# Substitutions in a minibinder against Tenascin-R

## The starting design

The starting design is an 83-residue helical minibinder that sits against the strands and loops of a fibronectin type-III domain from human Tenascin-R.

Target sequence: GPTQILVRDVSDTVAFVEWIPPRAKVDFILLKYGLVGGEGGRTTFRLQPPLSQYSVQALRPGSRYEVSVSAVRGTNESDSATTQFTTEID

Starting binder sequence: MSKRELVELVVRIVERLASDPQLARYVGEGADPDDQNAFFMRILRIVEAAAKENGMTLSRPKKASLADKVFQALKREFRERNQ

Computed backbone of the complex, before any changes:
């Protein structure tokens, strides 16, 4: 599965997420993110391989987020690479 | 650059992009996340070019914040036109 997830250039509403794509062929990449503590739920995107970066937008300023990336092949989902980041205050 | 000038820049960028014949593909309901991301990156490049042209020094996070404002405005305008 994807590894070495990194978040960079974090602003008040945007963060750039990068990862090392899986070596094996996969059907799609799952990118998930949401507020730590979880009351708003999580956003999930199905991304086409071999995509290894994505900009998450419309984030809440001054907030702690968790983001994870995994890969799916058939019915199997890989382990996730997970990290956290904090958006800037507006 | 002043706060007013920045807002005016955002408005001009939004107006230009809103006339893109492919707009529905990128901001319409059900748009592919890959296409949305590519469009966001296009907006970011336009913001970077505009900042350079106007002699502004903006950090990448600040340019990304502005690009997000543009993107969200385009989504709102598209929704309003296609209610």
């Amino acid at each position: 599965g994807p590894t070495q997830i990194l978040v960079r250039d974090v602003s008040d509403t945007v963060a750039f997420v990068e990862w090392i794509p899986p070596r094996a062929k996969v059907d799609f990449i799952l990118l998930k993110y949401g507020l730590v503590g979880g009351e708003g739920g999580r956003t999930t995107f199905r991304l086409q391989p071999p995509l290894s970066q994505y900009s998450v937008q419309a984030l809440r300023p001054g907030s702690r987020y968790e983001v994870s990336v995994s890969a799916v092949r058939g019915t199997n989902e890989s382990d996730s690479a997970t990290t956290q980041f904090t958006t800037e205050i507006d | 650059m002043s706060k007013r000038e920045l807002v005016e820049l955002v408005v001009r960028i939004v107006e230009r992009l809103a006339s893109d014949p492919q707009l529905a593909r990128y901001v319409g309901e059900g748009a592919d996340p890959d296409d949305q991301n590519a469009f966001f990156m296009r907006i970011l490049r336009i913001v970077e070019a505009a900042a350079k042209e106007n002699g502004m020094t903006l950090s990448r996070p600040k340019k990304a914040s502005l690009a997000d404002k543009v993107f969200q405005a385009l989504k709102r305008e598209f929704r309003e036109r296609n209610q």

The binder's helices 3 and 4 form the interface. On helix 3, Pro33, Asp34 and Asn37 meet the target around Phe45, Gln48, Tyr54 and Ser55, while Phe40 and Leu44 cover a hydrophobic patch centred on target Phe16. Helix 4 brings Ala64 to the same patch, lays Arg60, Pro61, Ser65 and Asp68 along the target loop from Asp9 to Val14, and rests Phe71 on target Gln57.

All structures and binding outcomes here are predictions, with no experimental measurements behind them. Each design makes one or two substitutions in the incumbent, the best binder so far, and is compared with it.

## Pro61 to Trp

Introduced into the incumbent, Pro61 to Trp produces a predicted loss in binding. Proline, on helix 4, packs against target Asp9 and Ser11. Tryptophan keeps the Ser11 contact and hydrogen-bonds to the backbone of target Val10, but gives up Asp9. A bulky, largely nonpolar ring may be a poor match for this polar loop, even with the new bond.

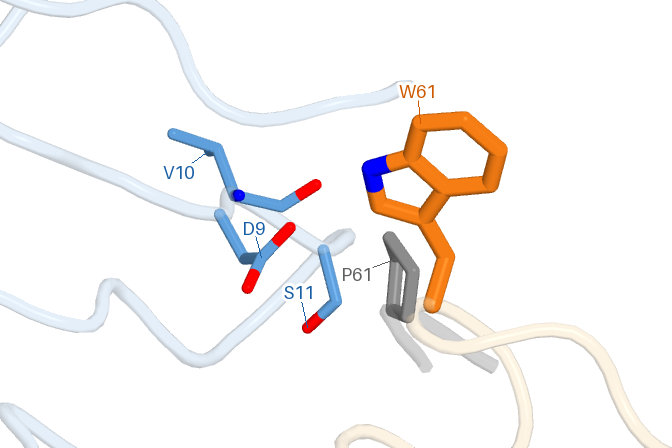
Pro61 to Trp beside target Asp9, Val10 and Ser11, with the old side chain gray, the new one orange and target residues blue. Throughout, dashed lines are the polar contacts of just the one model drawn; the discussion ignores those that don't recur across predictions.

## Arg25 to Lys

The bottom line on Arg25 to Lys is that predicted binding is essentially unaffected. Neither side chain makes lasting contact with the target from this spot on helix 2, and the positive charge is conserved.

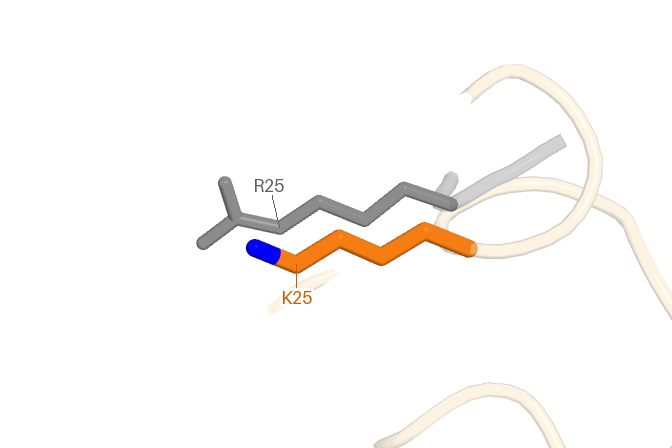
Arg25 to Lys, with no target residue close enough to draw.

## Ser65 to Gln

The Ser65 to Gln variant is predicted to bind the target far worse. Serine hydrogen-bonds from helix 4 to target Asp12, whereas the glutamine design has no reliable bound arrangement to inspect. Both residues can donate hydrogen bonds, so length is the likelier problem: glutamine may not fit where the helix runs close to the loop.

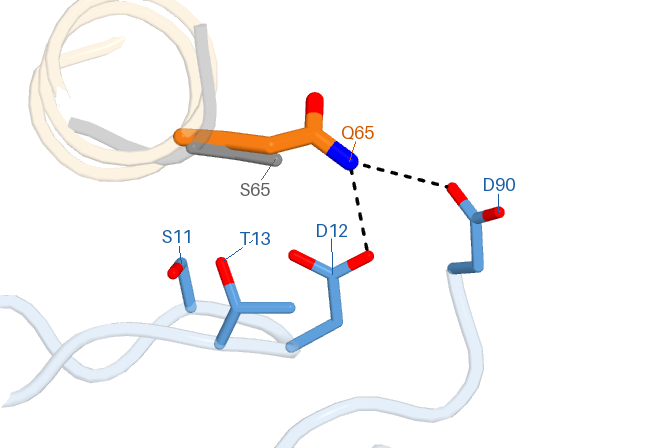
Ser65 to Gln near target Ser11, Asp12, Thr13 and Asp90.

## Arg60 to Gln and Ala64 to Val

For Arg60 to Gln with Ala64 to Val, predicted affinity declines from the incumbent. Neutral Gln60 still touches target Asp9 but cannot form arginine's salt bridge. Val64 meets target Val14 and Phe16, as alanine does.

Elsewhere, binder Pro61 leaves target Asp9, and the backbone hydrogen bonds linking binder Pro33 to target Tyr54 and binder Asp68 to target Ala58 disappear. Such scattered losses suggest that the whole binder shifts, though either substitution could be responsible.

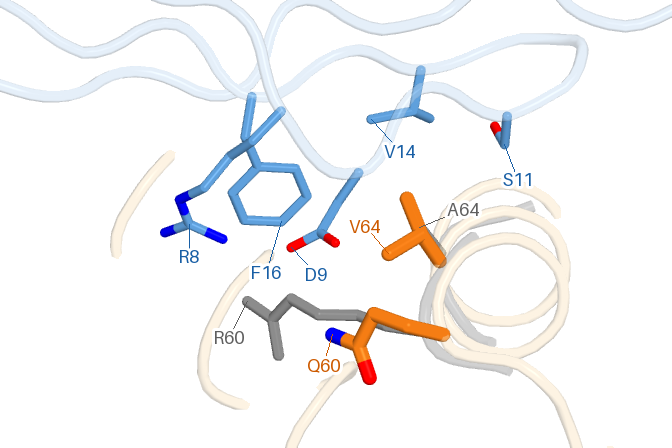
Arg60 to Gln and Ala64 to Val, with target Arg8, Asp9, Ser11, Val14 and Phe16.

## Ala64 to Thr

The Ala64 to Thr change seems to hurt predicted binding badly. Alanine's methyl group sits against target Val14 and Phe16, and with threonine the binder cannot be placed with confidence. Like valine, threonine branches right next to the backbone, which may crowd a tight space. It also brings a hydroxyl to a nonpolar patch.

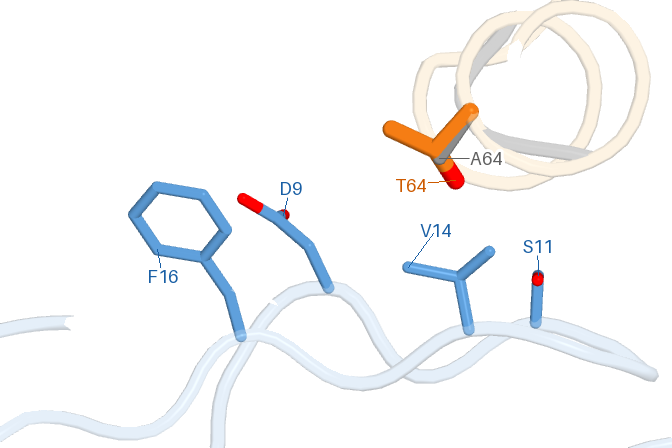
Ala64 to Thr among target Asp9, Ser11, Val14 and Phe16.

## Phe71 to Trp

Placed in the incumbent, Phe71 to Trp lowers predicted binding. Both rings lie against target Gln57, so the larger one finds no new partner, while farther along helix 4 Pro61 loses target Asp9. The extra bulk may nudge the helix, but the contacts offer little explanation.

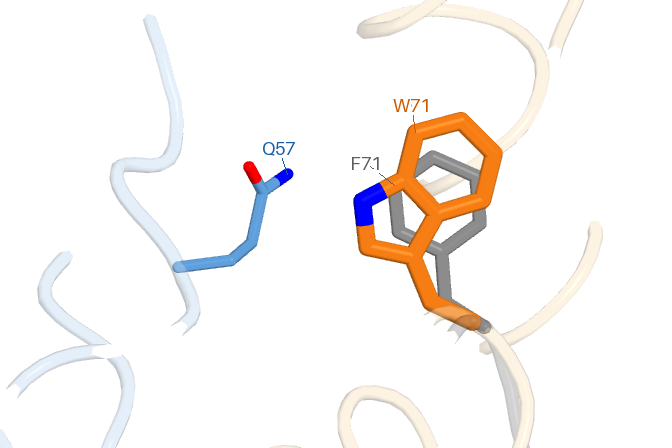
Phe71 to Trp beside target Gln57.

## Pro33 to Leu

The verdict on Pro33 to Leu is much poorer predicted binding. Leucine retains proline's packing on target Phe45 and Tyr54 and the backbone hydrogen bond to Tyr54, and it also reaches target Leu47. Its neighbours on helix 3 suffer, however: Asp34 stops packing on target Gln48, and Asn37 loses its bond to the backbone of target Ser55.

Proline's compact, rigid ring probably helps seat this end of the helix. A residue can gain a contact of its own and still unsettle those around it. The starting design remains the incumbent.

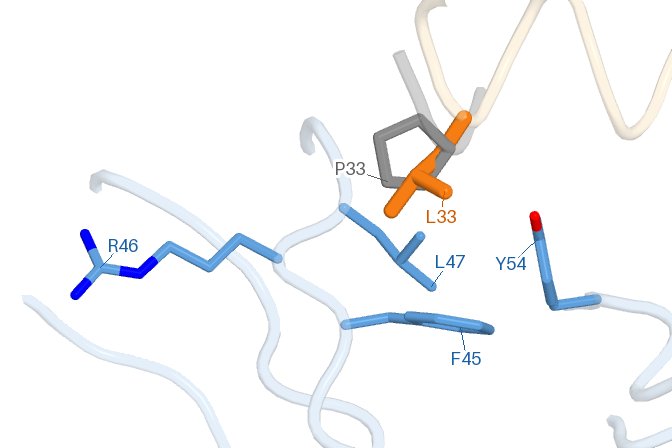
Pro33 to Leu with target Phe45, Arg46, Leu47 and Tyr54.

## Asn37 to His and Pro61 to Arg

The variant combining Asn37 to His and Pro61 to Arg is predicted to bind the target better. Histidine preserves asparagine's packing on target Tyr54 and its hydrogen bonds to the backbone and side chain of target Ser55, and adds packing against that serine. Its ring offers polar atoms and a flat surface together.

Arg61 keeps proline's contacts with target Asp9 and Ser11, packs on target Val10, hydrogen-bonds to that residue's backbone and forms a salt bridge with target Glu88. Tryptophan also makes the Val10 bond, so charge and flexibility are more plausible advantages in this acidic region. Neither substitution is tested alone, so the credit belongs to the pair. Both carry forward in the new incumbent.

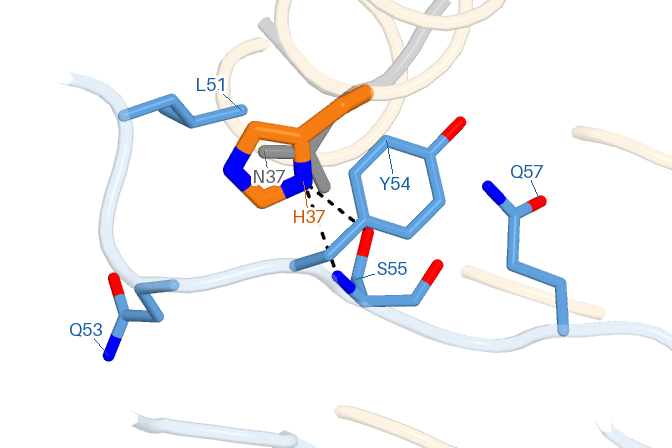
Asn37 to His with target Leu51, Gln53, Tyr54, Ser55 and Gln57.

## Asp34 to Gln

With Asp34 to Gln, predicted affinity improves over the incumbent. Like aspartate, glutamine packs on target Gln48 and hydrogen-bonds to its backbone, but it also reaches target Leu51. A longer, uncharged side chain plausibly suits a site that combines a backbone partner with a nonpolar neighbour. Gln34 joins His37 and Arg61 in the incumbent.

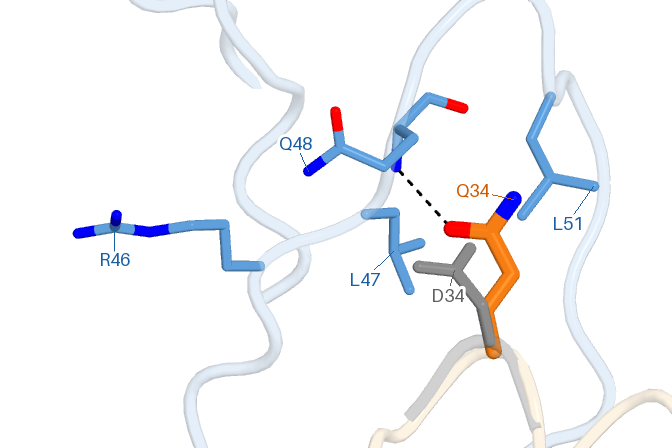
Asp34 to Gln with target Arg46, Leu47, Gln48 and Leu51.

## Pro33 to Val and Arg60 to Asn

Changing Pro33 to Val and Arg60 to Asn seems to hurt predicted binding. Val33 keeps target Phe45 and the backbone bond to target Tyr54, but no longer packs on that tyrosine. Short, neutral Asn60 loses the salt bridge and only grazes target Asp9. Binder Met41 gains contact with target Phe16, apparently without making up the difference. Both substituted sites lose something, so the cost cannot be assigned to one.

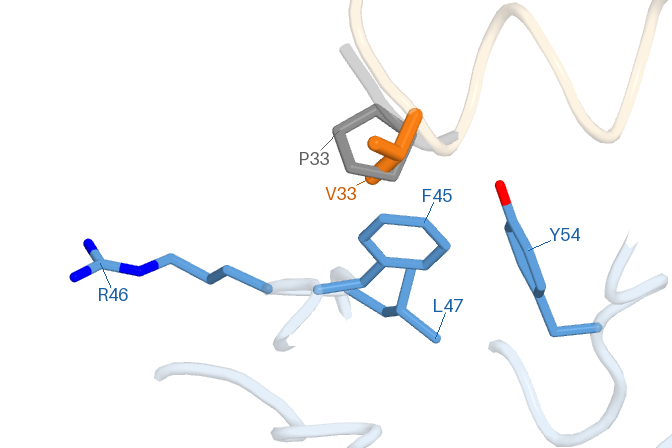
Pro33 to Val with target Phe45, Arg46, Leu47 and Tyr54.

## Leu6 to Lys and Glu80 to Ala

Introduced together, Leu6 to Lys and Glu80 to Ala produce no net change in predicted binding. Position 6 on helix 1 and position 80 on helix 4 lie outside the interface before and after. The binder becomes more positive, but charge added here seems to matter little.

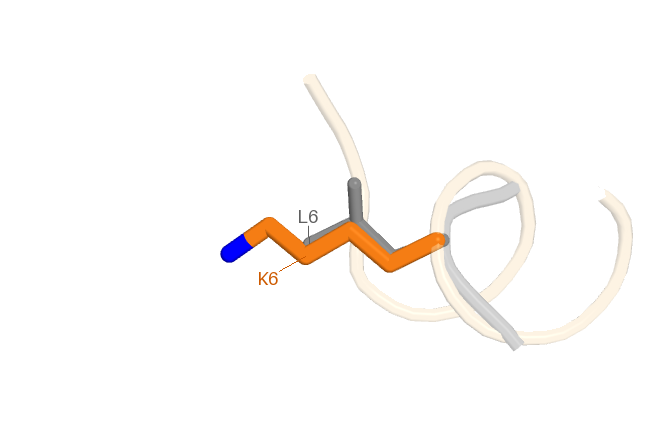
Leu6 to Lys, with no target residue near enough to show.

## Ala18 to Arg and Glu80 to Ala

The upshot of Ala18 to Arg with Glu80 to Ala is much the same predicted binding. Despite its length, the arginine on helix 1 finds no steady partner on the target, and position 80 again stays clear of it.

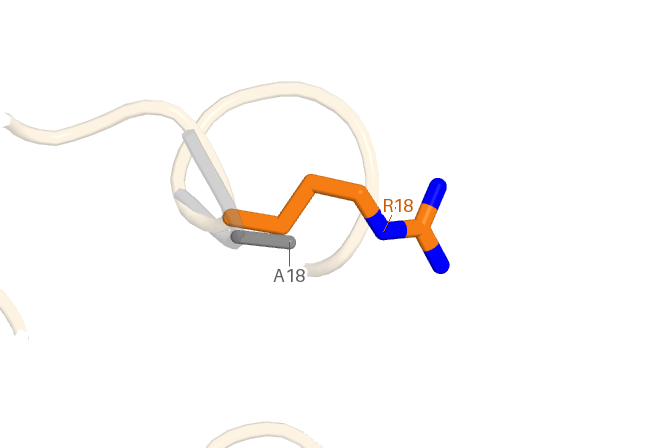
Ala18 to Arg, with no target residue in drawing range.

## Lys75 to Arg

The Lys75 to Arg variant is expected to bind about as well as the incumbent. Although it belongs to helix 4, this position lies beyond the binding stretch, and neither basic side chain engages the target.

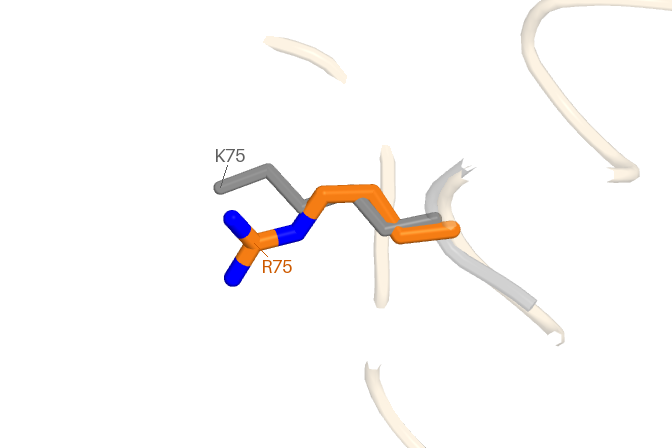
Lys75 to Arg, with no target residue close enough to appear.

## Leu6 to Lys and Thr57 to Asn

For Leu6 to Lys with Thr57 to Asn, predicted affinity stays level with the incumbent. Binder position 57 sits in a loop, where one small polar residue replaces another. Neither it nor position 6 holds any contact with the target, before or after.

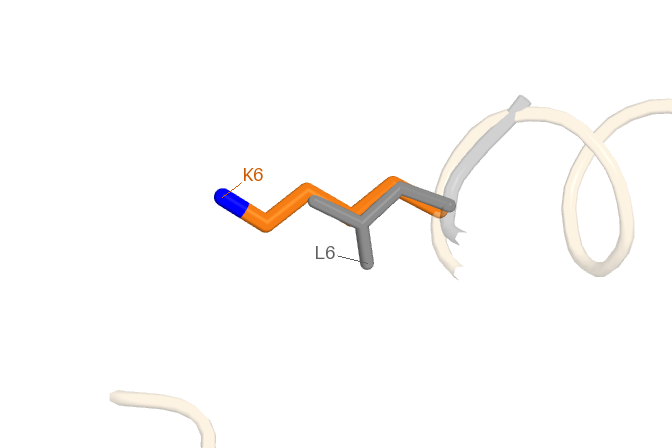
Leu6 to Lys, without any target residue near enough to draw.

## Lys63 to Ala

The Lys63 to Ala change seems to do little to predicted binding. Neither residue makes steady contact with the target from this helix 4 position. Nearby Arg60 does lose its salt bridge with target Asp9, which cautions against treating that bridge as indispensable. The design is not carried forward.

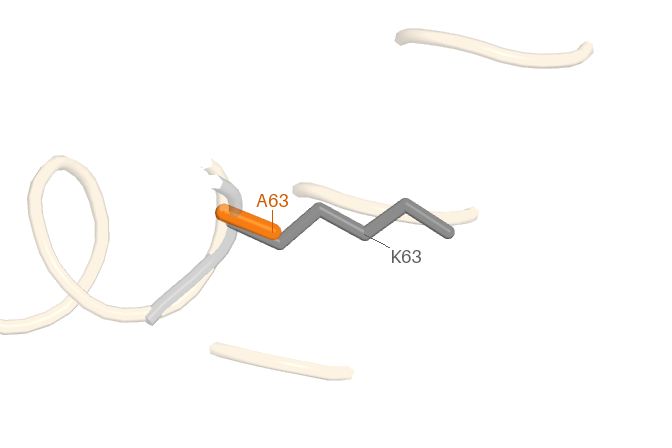
Lys63 to Ala, with no target residue near enough to include.

## Val11 to Ala

Made in the incumbent, Val11 to Ala leaves predicted binding about where it is. This helix 1 position stays off the target with either side chain, so trimming it removes nothing from the interface.

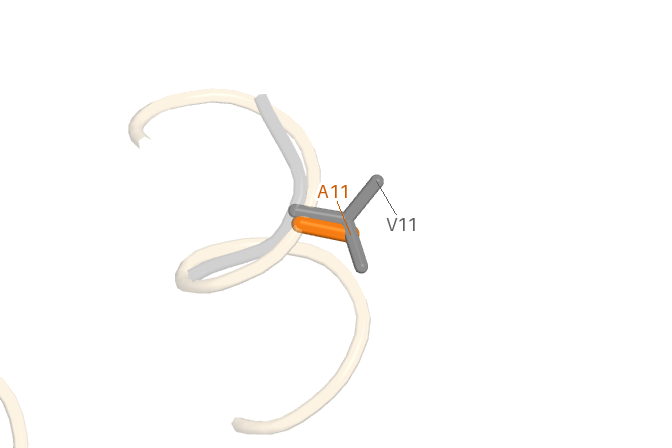
Val11 to Ala, with no target residue within drawing distance.

## Glu29 to Ile

The bottom line on Glu29 to Ile is no appreciable change in predicted binding. This binder loop position has no lasting target partner, whether acidic or hydrophobic. Binder Met41 again meets target Phe16, with no evident benefit.

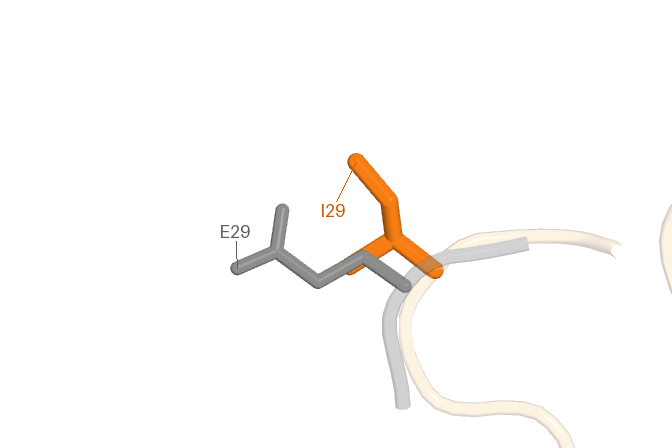
Glu29 to Ile, with no target residue close enough to show.

## Asp32 to Asn and Arg60 to Ser

The variant with Asp32 to Asn and Arg60 to Ser is predicted to bind worse. Binder loop position 32 makes no steady target contact in either form. Ser60 forfeits the salt bridge and scarcely reaches target Asp9, and binder Arg61 loses Asp9 too, while binder Pro33 picks up target Leu47.

The weakened hold on Asp9 is the likelier cause, although the substitutions are not separated. Arginine's reach may matter as well as its charge.

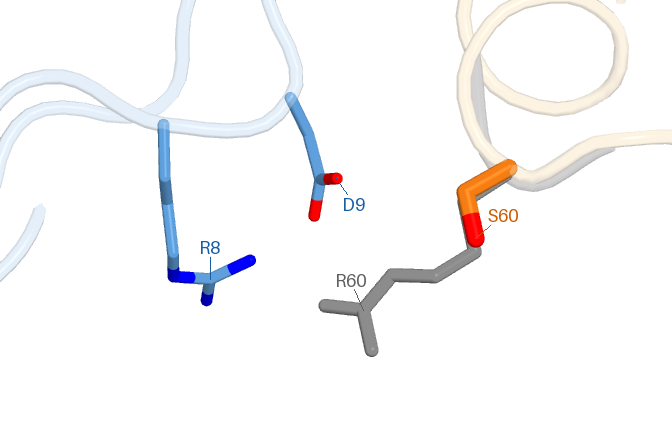
Arg60 to Ser beside target Arg8 and Asp9.

## Leu44 to Met and Ala64 to Ile

With Leu44 to Met and Ala64 to Ile, predicted affinity falls far below the incumbent. Met44 loses leucine's contact with target Phe16, which binder Met41 now touches. Ile64 keeps target Val14 and Phe16 and extends to target Asp9. Meanwhile, binder Arg61 stops packing on target Val10 and Ser11, and binder Ser65 loses its hydrogen bond to target Asp12.

Isoleucine may wedge helix 4 away from the loop, which would fit the results with valine and threonine at position 64. Met44 could also contribute.

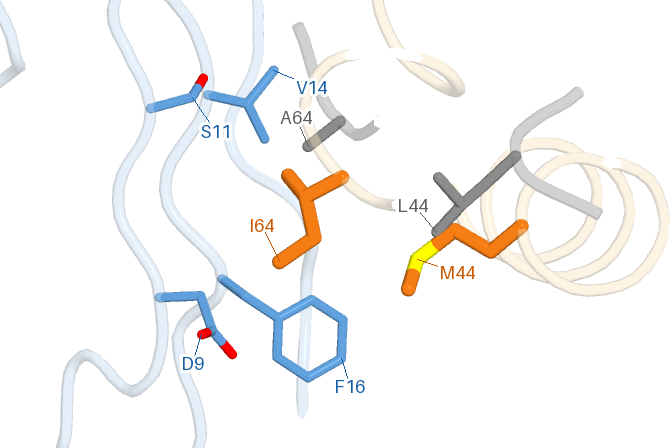
Leu44 to Met and Ala64 to Ile, with target Asp9, Ser11, Val14 and Phe16.

## The final design

The best design overall carries Asp34 to Gln, Asn37 to His and Pro61 to Arg. It is predicted to bind far better than the start, with a confidently modelled interface. In this model, binder Arg61 keeps its salt bridge to target Glu88, though not the hydrogen bond to target Val10.

Final binder sequence: MSKRELVELVVRIVERLASDPQLARYVGEGADPQDQHAFFMRILRIVEAAAKENGMTLSRRKKASLADKVFQALKREFRERNQ

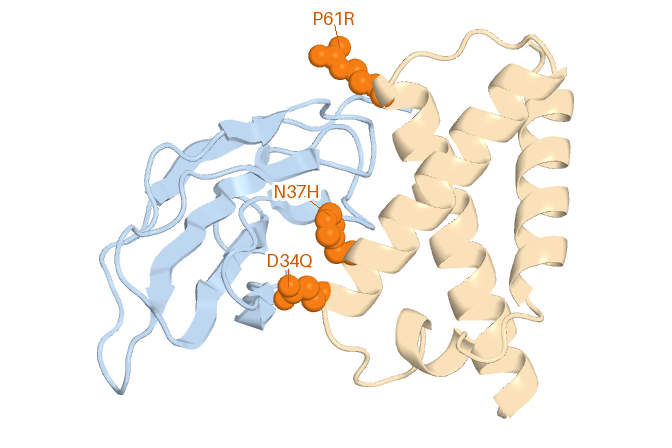
The whole final complex, with the target pale blue, the binder pale orange and side chains that differ from the start as orange spheres.

## What this target wants from a binder

At the centre, the predictions favor close hydrophobic packing on target Val14 and Phe16, supplied by binder Phe40, Leu44 and Ala64. Phe40 is never varied and Leu44 never alone, so their case rests mainly on contacts. Position 64 appears to need a very small side chain: every design with a larger, branched one fares worse.

Along helix 3, the predictions favor proline at 33 against target Phe45 and Tyr54, followed by residues that both hydrogen-bond and pack. Gln34 serves target Gln48 and Leu51, and His37 serves target Tyr54 and Ser55.

Along helix 4, they favor long, positive side chains at 60 and 61, facing target Asp9 and Glu88, though these arginines are judged only through paired substitutions. Binder Ser65 offers a short hydrogen-bond donor to target Asp12, and the unvaried Asp68 bonds to target Thr13 and Ala58. Phenylalanine at 71 is enough for target Gln57.

The predictions argue against tryptophan at 61 or 71, glutamine at 65, added bulk at 64, replacing Pro33 and shortening Arg60, while substitutions away from the interface make little difference. The designs they favor extend the binder's reach while keeping neighbouring contacts in place.